Interviewer: The target is (R,R)-butanediol dehydrogenase from Staphylococcus aureus.

Target sequence: MTNNKVALVTGGAQGIGFKIAERLVEDGFKVAVVDFNEEGAKAAALKLSSDGTKAIAIKADVSNRDDVFNAVRQTASAIWRFPCHG

Starting nanobody: QVQLQESGGGLVQAGGSLRLSCAASGRTDSLYAMGWFRQAPGKEREFVAAVHLIGGVTYYADSVKGRFTISRDNAKNTVFLQMNSLKPEDTAVYYCAGLRHFDDVRKPENYDYWGKGTQVTVSS

The two are predicted to dock like this:
């Protein structure tokens, strides 16, 4: 498997979080934009990745440990699904 | 494995609306995205719309933005394409497709599963 750079950015829908997510995409990361603001996270992910190859959105309350754990699981499930030889 | 079944196609006058449905069955938890493609006679299959099944981000071809809306029900086993303001150039066989991998949703060659298609005909 090729090395895959993956990041989960909490508070990533706007502000400093979005700027971090944007820089990570520029550096070759696939990014999960995690935010309580579902529509903001979706808009941010679309701005970062117009073809769906670089970012996904995840709604989560980052003050809730179960939400954070589930965001990590969803990121792994979605982003680490690499095409193998095909 | 996943099976996809389209429905809702038909004949409609220009300016009209249709709603397509795609029911997914089988190992649907393996899907990353579902999308709609269309193919008119003598043309290549072209991207229409897609939705990520985790997070719900939607994507549209420029030719359908503002007229078509992709959505899914809460069970996430059915995806819909609401087609408004239909034009004769929208006439095509519409295919539902399922994508297993984190990849470009606009490219038909990336999709692993395909329905049999449903005909949409828009008369002038």
């Amino acid at each position: 498997m090729t090395n895959n750079k993956v990041a989960l950015v909490t508070g990533g829908a706007q502000g400093i979080g979005f700027k971090i997510a944007e820089r990570l995409v520029e550096d070759g990361f696939k990014v999960a934009v995690v935010d309580f603001n579902e529509e903001g996270a979706k808009a941010a992910a679309l701005k970062l990745s117009s073809d769906g190859t670089k970012a996904i959105a995840i709604k989560a309350d980052v003050s809730n440990r179960d939400d954070v754990f589930n965001a990590v699981r969803q990121t792994a499930s979605a982003i680490w699904r690499f095409p193998c030889h095909g | 494995q996943v099976q996809l079944q389209e429905s809702g196609g038909g004949l409609v006058q220009a300016g009209g609306s249709l709603r397509l449905s795609c029911a997914a069955s089988g190992r649907t938890d393996s899907l990353y995205a579902m999308g709609w493609f269309r193919q008119a006679p003598g043309k290549e299959r072209e991207f229409v719309a897609a939705v990520h099944l985790i997070g719900g981000v939607t994507y549209y071809a420029d030719s359908v933005k503002g007229r078509f809306t992709i959505s899914r029900d809460n069970a996430k086993n059915t995806v819909f394409l609401q087609m408004n303001s239909l034009k004769p150039e929208d006439t095509a066989v519409y295919y539902c497709a399922g994508l297993r991998h984190f990849d470009d949703v606009r490219k038909p060659e990336n999709y692993d599963y395909w329905g049999k298609g449903t005909q949409v005909t828009v008369s002038s």

Designer: Every structure and outcome here comes from interface predictions, with no measured affinities behind them.

Interviewer: Numbering sequentially along each chain, what does the binder mutation Phe102→Tyr do?

Designer: Phe102, in CDR3, lies against the target's Lys30, Thr53 through Ile56, and Ile79, and pairs backbones with Arg81. With tyrosine, computed binding goes down sharply. No reliable pose emerges, but the site may lack room for a hydroxyl.

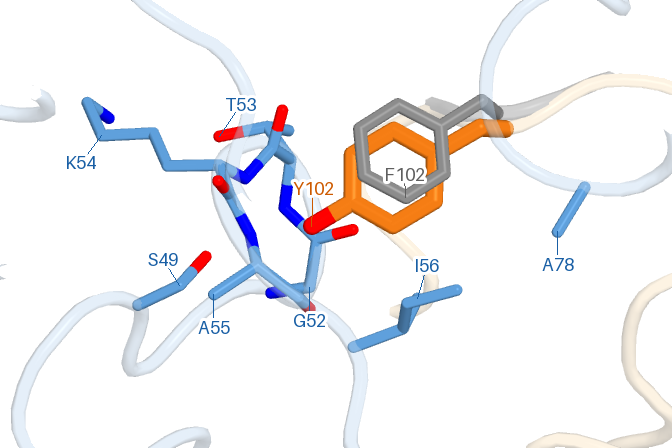
Phe102→Tyr overlaid on the parent pose near target Thr53 and Ile56, with the old side chain gray, the new orange and target residues blue. Throughout, dashed lines are the polar contacts of just the one model drawn; the text counts only contacts that most of the models share.

Interviewer: And Ile54→Asn, in CDR2?

Designer: Ile54 rests on the target's Gln74 and Ala78. Predicted affinity is far lower, and the mutant's placement is uncertain. A polar amide probably replaces this hydrophobic contact poorly.

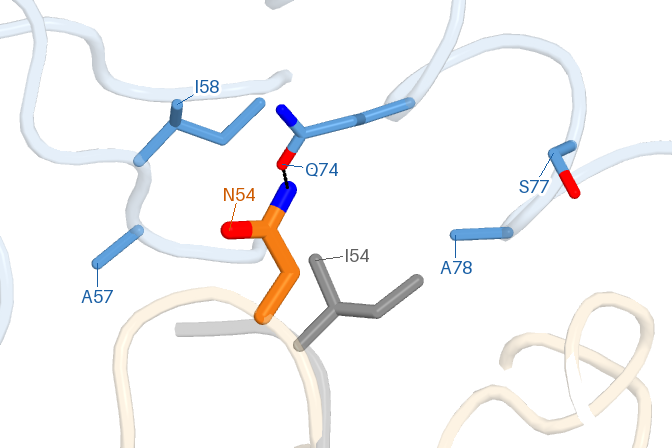
Ile54→Asn near target Gln74 and Ala78.

Interviewer: What about Asp103→Thr, in CDR3?

Designer: Asp103 only grazes the target's Asp51, Gly52, Thr53 and Pro83. Predicted binding is essentially unchanged, so the parent sequence stays. Threonine brushes the same residues except Pro83, suggesting this side chain matters little in this pose.

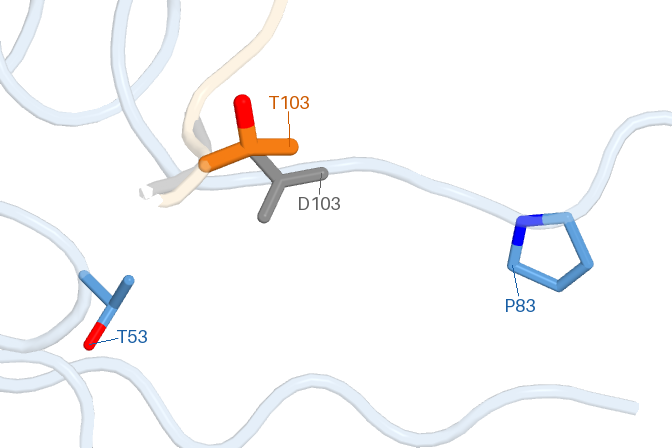
Asp103→Thr near target Thr53 and Pro83.

Interviewer: How do Phe102→Ser and Asp104→Glu fare together?

Designer: Phe102 has its broad contact around target Ile56, while Asp104 sits against the like-charged target Asp51. The pair underperforms in silico, without a dependable pose. Serine gives up aromatic bulk and glutamate keeps the negative charge, but their effects cannot be separated.

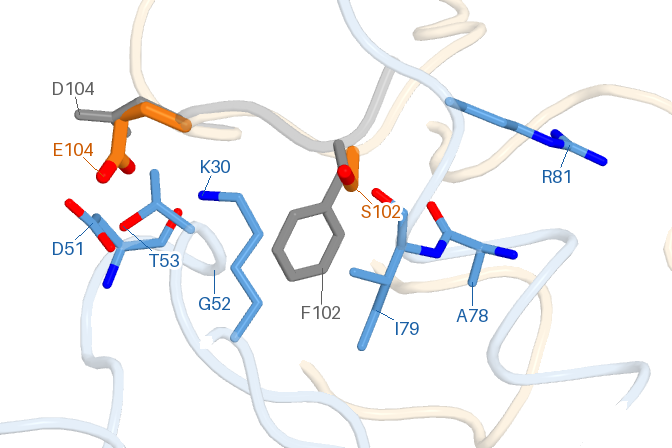
Phe102→Ser and Asp104→Glu overlaid on the parent pose near target Asp51, Thr53 and Ile79.

Interviewer: And Tyr59→Phe with Asp104→Gly?

Designer: Tyr59, in CDR2, covers the target's Leu46, Ser50 and Gly52, and Asp104 faces Asp51. Computed binding goes up, and this becomes the parent sequence. Phe59 keeps those contacts and adds Asp51, Gly104 makes only slight contact, and binder Arg106 gains a hydrogen bond to the Ser50 backbone. Relief of charge repulsion is plausible, though either mutation could be responsible.

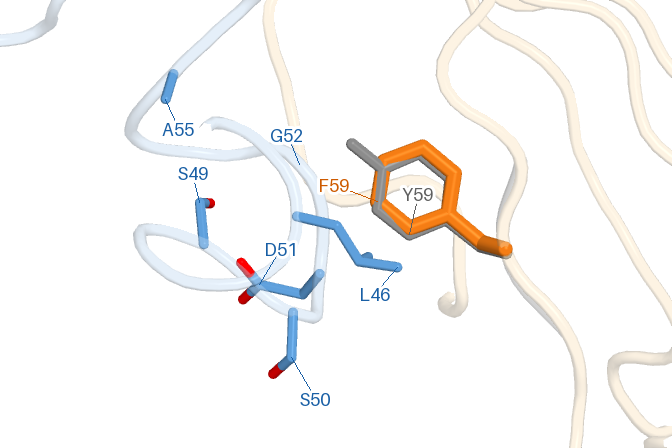
Tyr59→Phe near target Leu46, Ser50, Asp51 and Gly52.

Interviewer: What happens with Phe59→Ala?

Designer: The ring spans target Leu46 and the Ser50 to Gly52 loop. Removing it is computed to be highly unfavorable. The pose is unresolved, but a methyl group presumably cannot cover that surface.

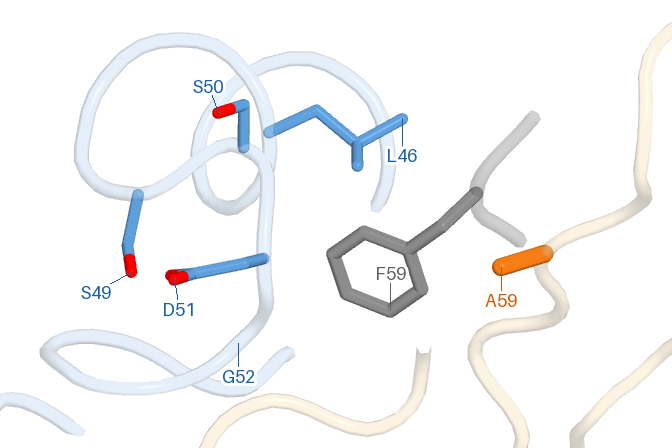
Phe59→Ala near target Leu46 and Ser50.

Interviewer: And Thr58→Met with Phe59→Gln?

Designer: Thr58 skims target Leu46, which neighboring Phe59 contacts along with the loop. Predicted binding is greatly reduced, leaving no trustworthy pose. Loss of the ring would fit the alanine result, although methionine may contribute.

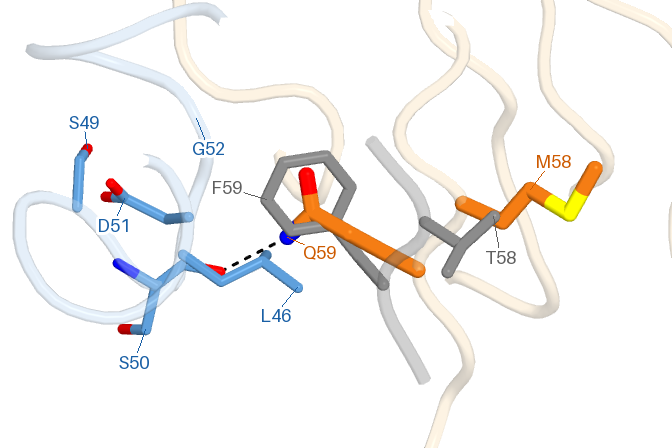
Thr58→Met and Phe59→Gln near target Leu46 and Ser50.

Interviewer: What about Tyr32→Ile with Phe59→Leu?

Designer: Tyr32, in CDR1, hydrogen-bonds to the target's Gly52 backbone and touches Ile56, while Phe59 covers Leu46 and the loop. This mutant underperforms badly in silico. Ile32 meets Arg81 instead, and Leu59 keeps only Leu46 and Asp51. Binder His52 gains a bond to Gly52 and His101 reaches Arg81, but Phe102 loses Lys30. Losing either ring could explain the drop.

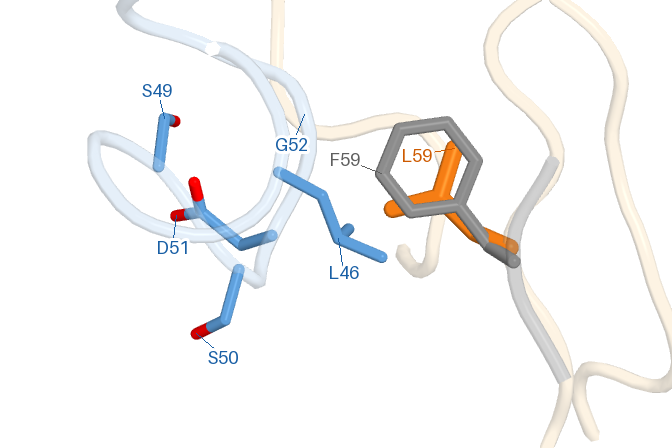
Phe59→Leu near target Leu46 and Asp51.

Interviewer: How does Arg106→Lys do, in CDR3?

Designer: Arg106 bonds to the target's Ser50 backbone and leans on Asp51. Predicted affinity is about the same, and arginine stays. Lysine keeps the hydrogen bond without the Asp51 packing, so that packing seems dispensable.

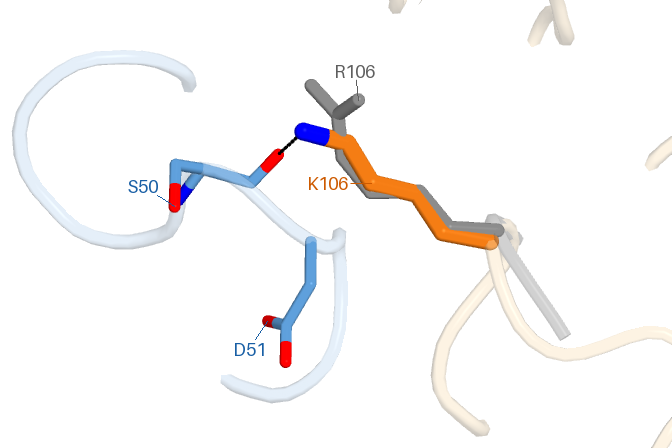
Arg106→Lys near target Ser50 and Asp51.

Interviewer: And Phe102→Tyr with Val105→Gly?

Designer: Phe102 nestles among target residues including Ile56 and Ile79, and Val105 makes a backbone-to-backbone hydrogen bond with Asp51. Computed binding goes down steeply, with no clear pose. Tyrosine alone was already costly in the starting design, so glycine's share is unknown.

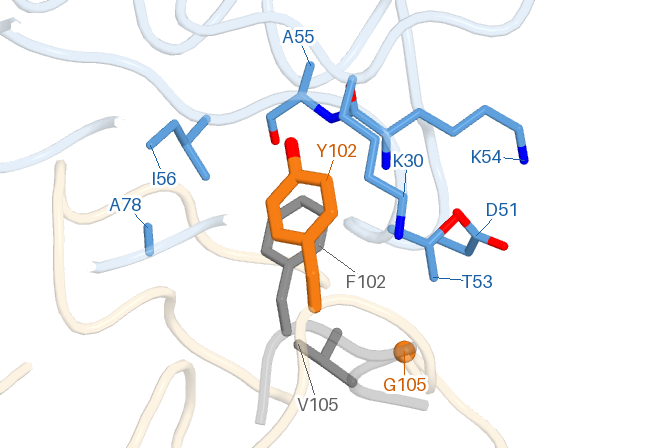
Phe102→Tyr and Val105→Gly near target Lys30, Asp51 and Ile56.

Interviewer: What does Val57→Trp do, in CDR2?

Designer: Val57 touches the target's Lys42 and Ala57. Predicted affinity is much lower, and the binder cannot be placed reliably. The indole may be too large to fit beside the helix carrying Lys42.

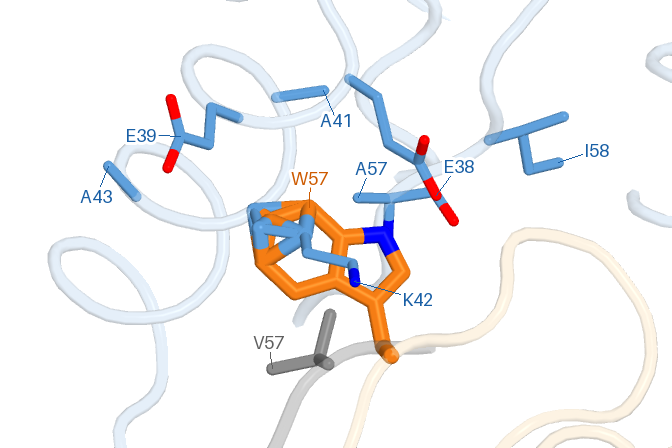
Val57→Trp near target Lys42 and Ala57.

Interviewer: And Gly104→Asn?

Designer: Gly104 hardly reaches the target's Asp51 and Thr53. Predicted binding is improved, and asparagine joins the parent sequence. It packs against both residues and hydrogen-bonds to Asp51. A neutral amide can donate a bond to that carboxylate, probably without the repulsion the original aspartate faced.

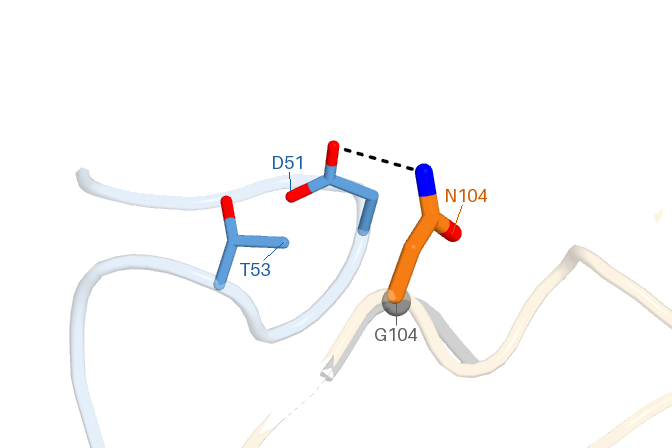
Gly104→Asn near target Asp51 and Thr53.

Interviewer: What about His52→Phe, in the binder's CDR2?

Designer: His52 lightly brushes the target's Gly52, Ala55 and Ile56. The mutation is computed to be strongly unfavorable. Phenylalanine presses on Gly52 and Ile56, but binder Tyr32 loses its bond to Gly52, and Ile54 loses target Ala78. The larger ring seems to gain contact at its neighbors' expense.

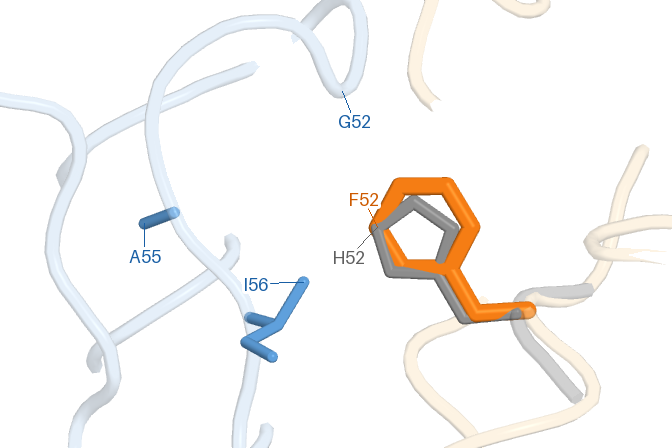
His52→Phe near target Gly52, Ala55 and Ile56.

Interviewer: How does Tyr32→Arg fare?

Designer: In the parent sequence, Tyr32 bonds to the target's Gly52 backbone and touches Ala78. The mutant outperforms it in silico and is carried forward. Arg32 bonds to the Ser77 backbone and lies against Ile79, which binder His101 now also touches. Phe102 trades its packing with Lys30, Thr53 and Ile79 for contact with Trp80 and a backbone bond to Ile79. The gain may come from this wider rearrangement along the target loop.

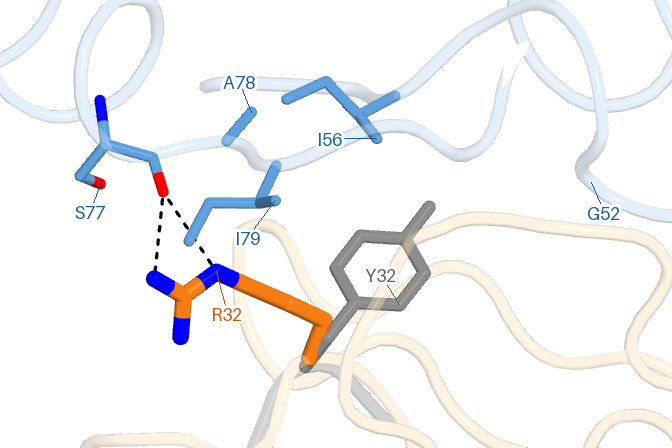
Tyr32→Arg near target Gly52, Ser77 and Ile79.

Interviewer: And Arg32→Glu with Asp112→Gly?

Designer: Arg32 holds the target's Ser77 and Ile79, whereas Asp112, in CDR3, has no lasting target contact. Computed binding goes down. Glu32 merely grazes Ser77, Ala78 and Arg81, Gly112 remains unengaged, and binder Asp103 loses a salt bridge it had with target Arg81. Glutamate cannot donate a bond to a backbone carbonyl, a likely cause, though the mutations are not separated.

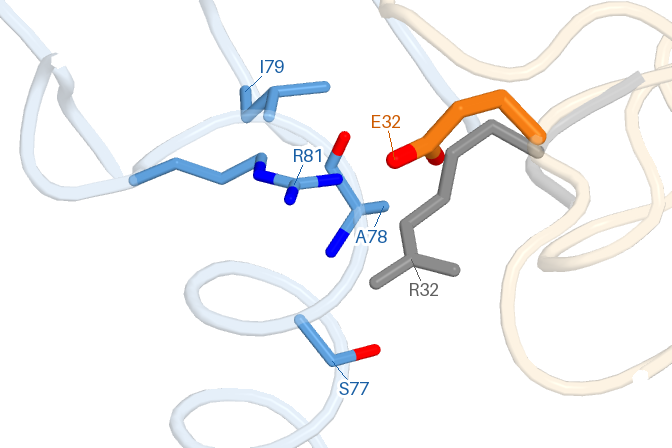
Arg32→Glu near target Ser77, Ile79 and Arg81.

Interviewer: What happens with Val57→Pro?

Designer: Val57 now sits against the target's Lys42 and Leu46. Predicted binding is reduced. Proline keeps Lys42 but exchanges Leu46 for Ala57, and its constrained backbone may suit CDR2 less well.

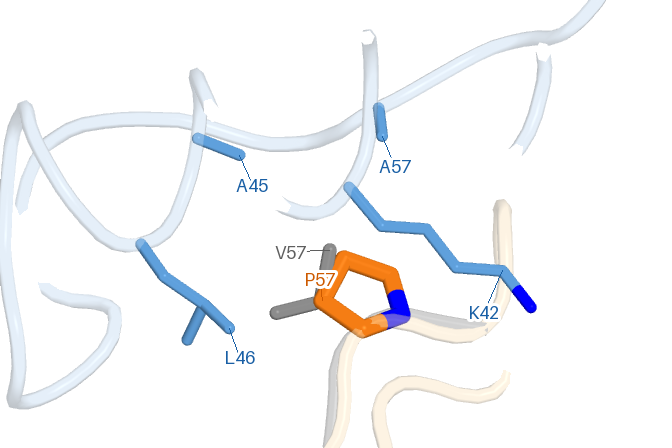
Val57→Pro near target Lys42, Leu46 and Ala57.

Interviewer: And Asp103→Glu?

Designer: Asp103 packs against target Arg81 and forms a salt bridge with it. Predicted affinity is lower. Glutamate retains both interactions, so the contacts do not explain the result.

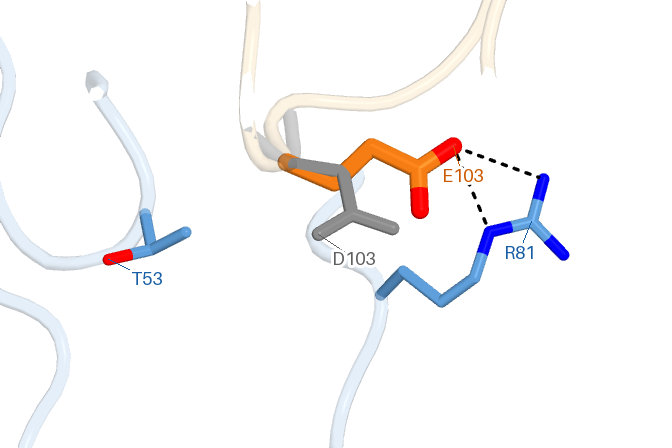
Asp103→Glu near target Thr53 and Arg81.

Interviewer: Which design comes out best overall?

Designer: The one carrying Tyr32→Arg, Tyr59→Phe and Asp104→Asn. Its predicted affinity is far higher than the starting design's, and its interface is modelled with confidence.

Final sequence: QVQLQESGGGLVQAGGSLRLSCAASGRTDSLRAMGWFRQAPGKEREFVAAVHLIGGVTFYADSVKGRFTISRDNAKNTVFLQMNSLKPEDTAVYYCAGLRHFDNVRKPENYDYWGKGTQVTVSS

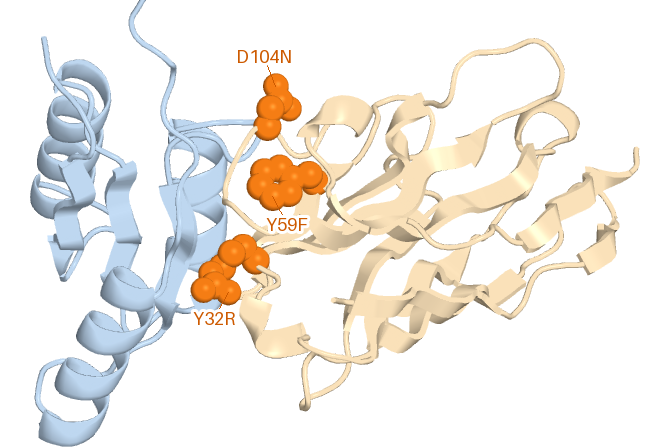
The final complex, with the target pale blue, the binder pale orange and side chains that differ from the start as orange spheres.

Interviewer: So what does this target want from a binder?

Designer: The predictions favor hydrogen bonds to two target loops, supported by closely fitted hydrophobic contacts. At the loop around Asp51, they favor a neutral donor at binder position 104, alongside Val105's backbone bond and either arginine or lysine at 106. Along target Ser77 to Arg81, they favor the binder's Arg32 as a long donor, Phe102 for packing and backbone pairing, and Asp103 opposite Arg81, with His101 adding contact. In CDR2, they favor a ring at 59 over target Leu46, compact Val57 and hydrophobic Ile54.

They argue against extra bulk at binder positions 52 and 57, proline at 57, a hydroxyl on Phe102, asparagine at 54, alanine at 59 and a longer acid at 103. Negative charge at 32 or 104 also looks unfavorable, though that inference rests on paired mutations.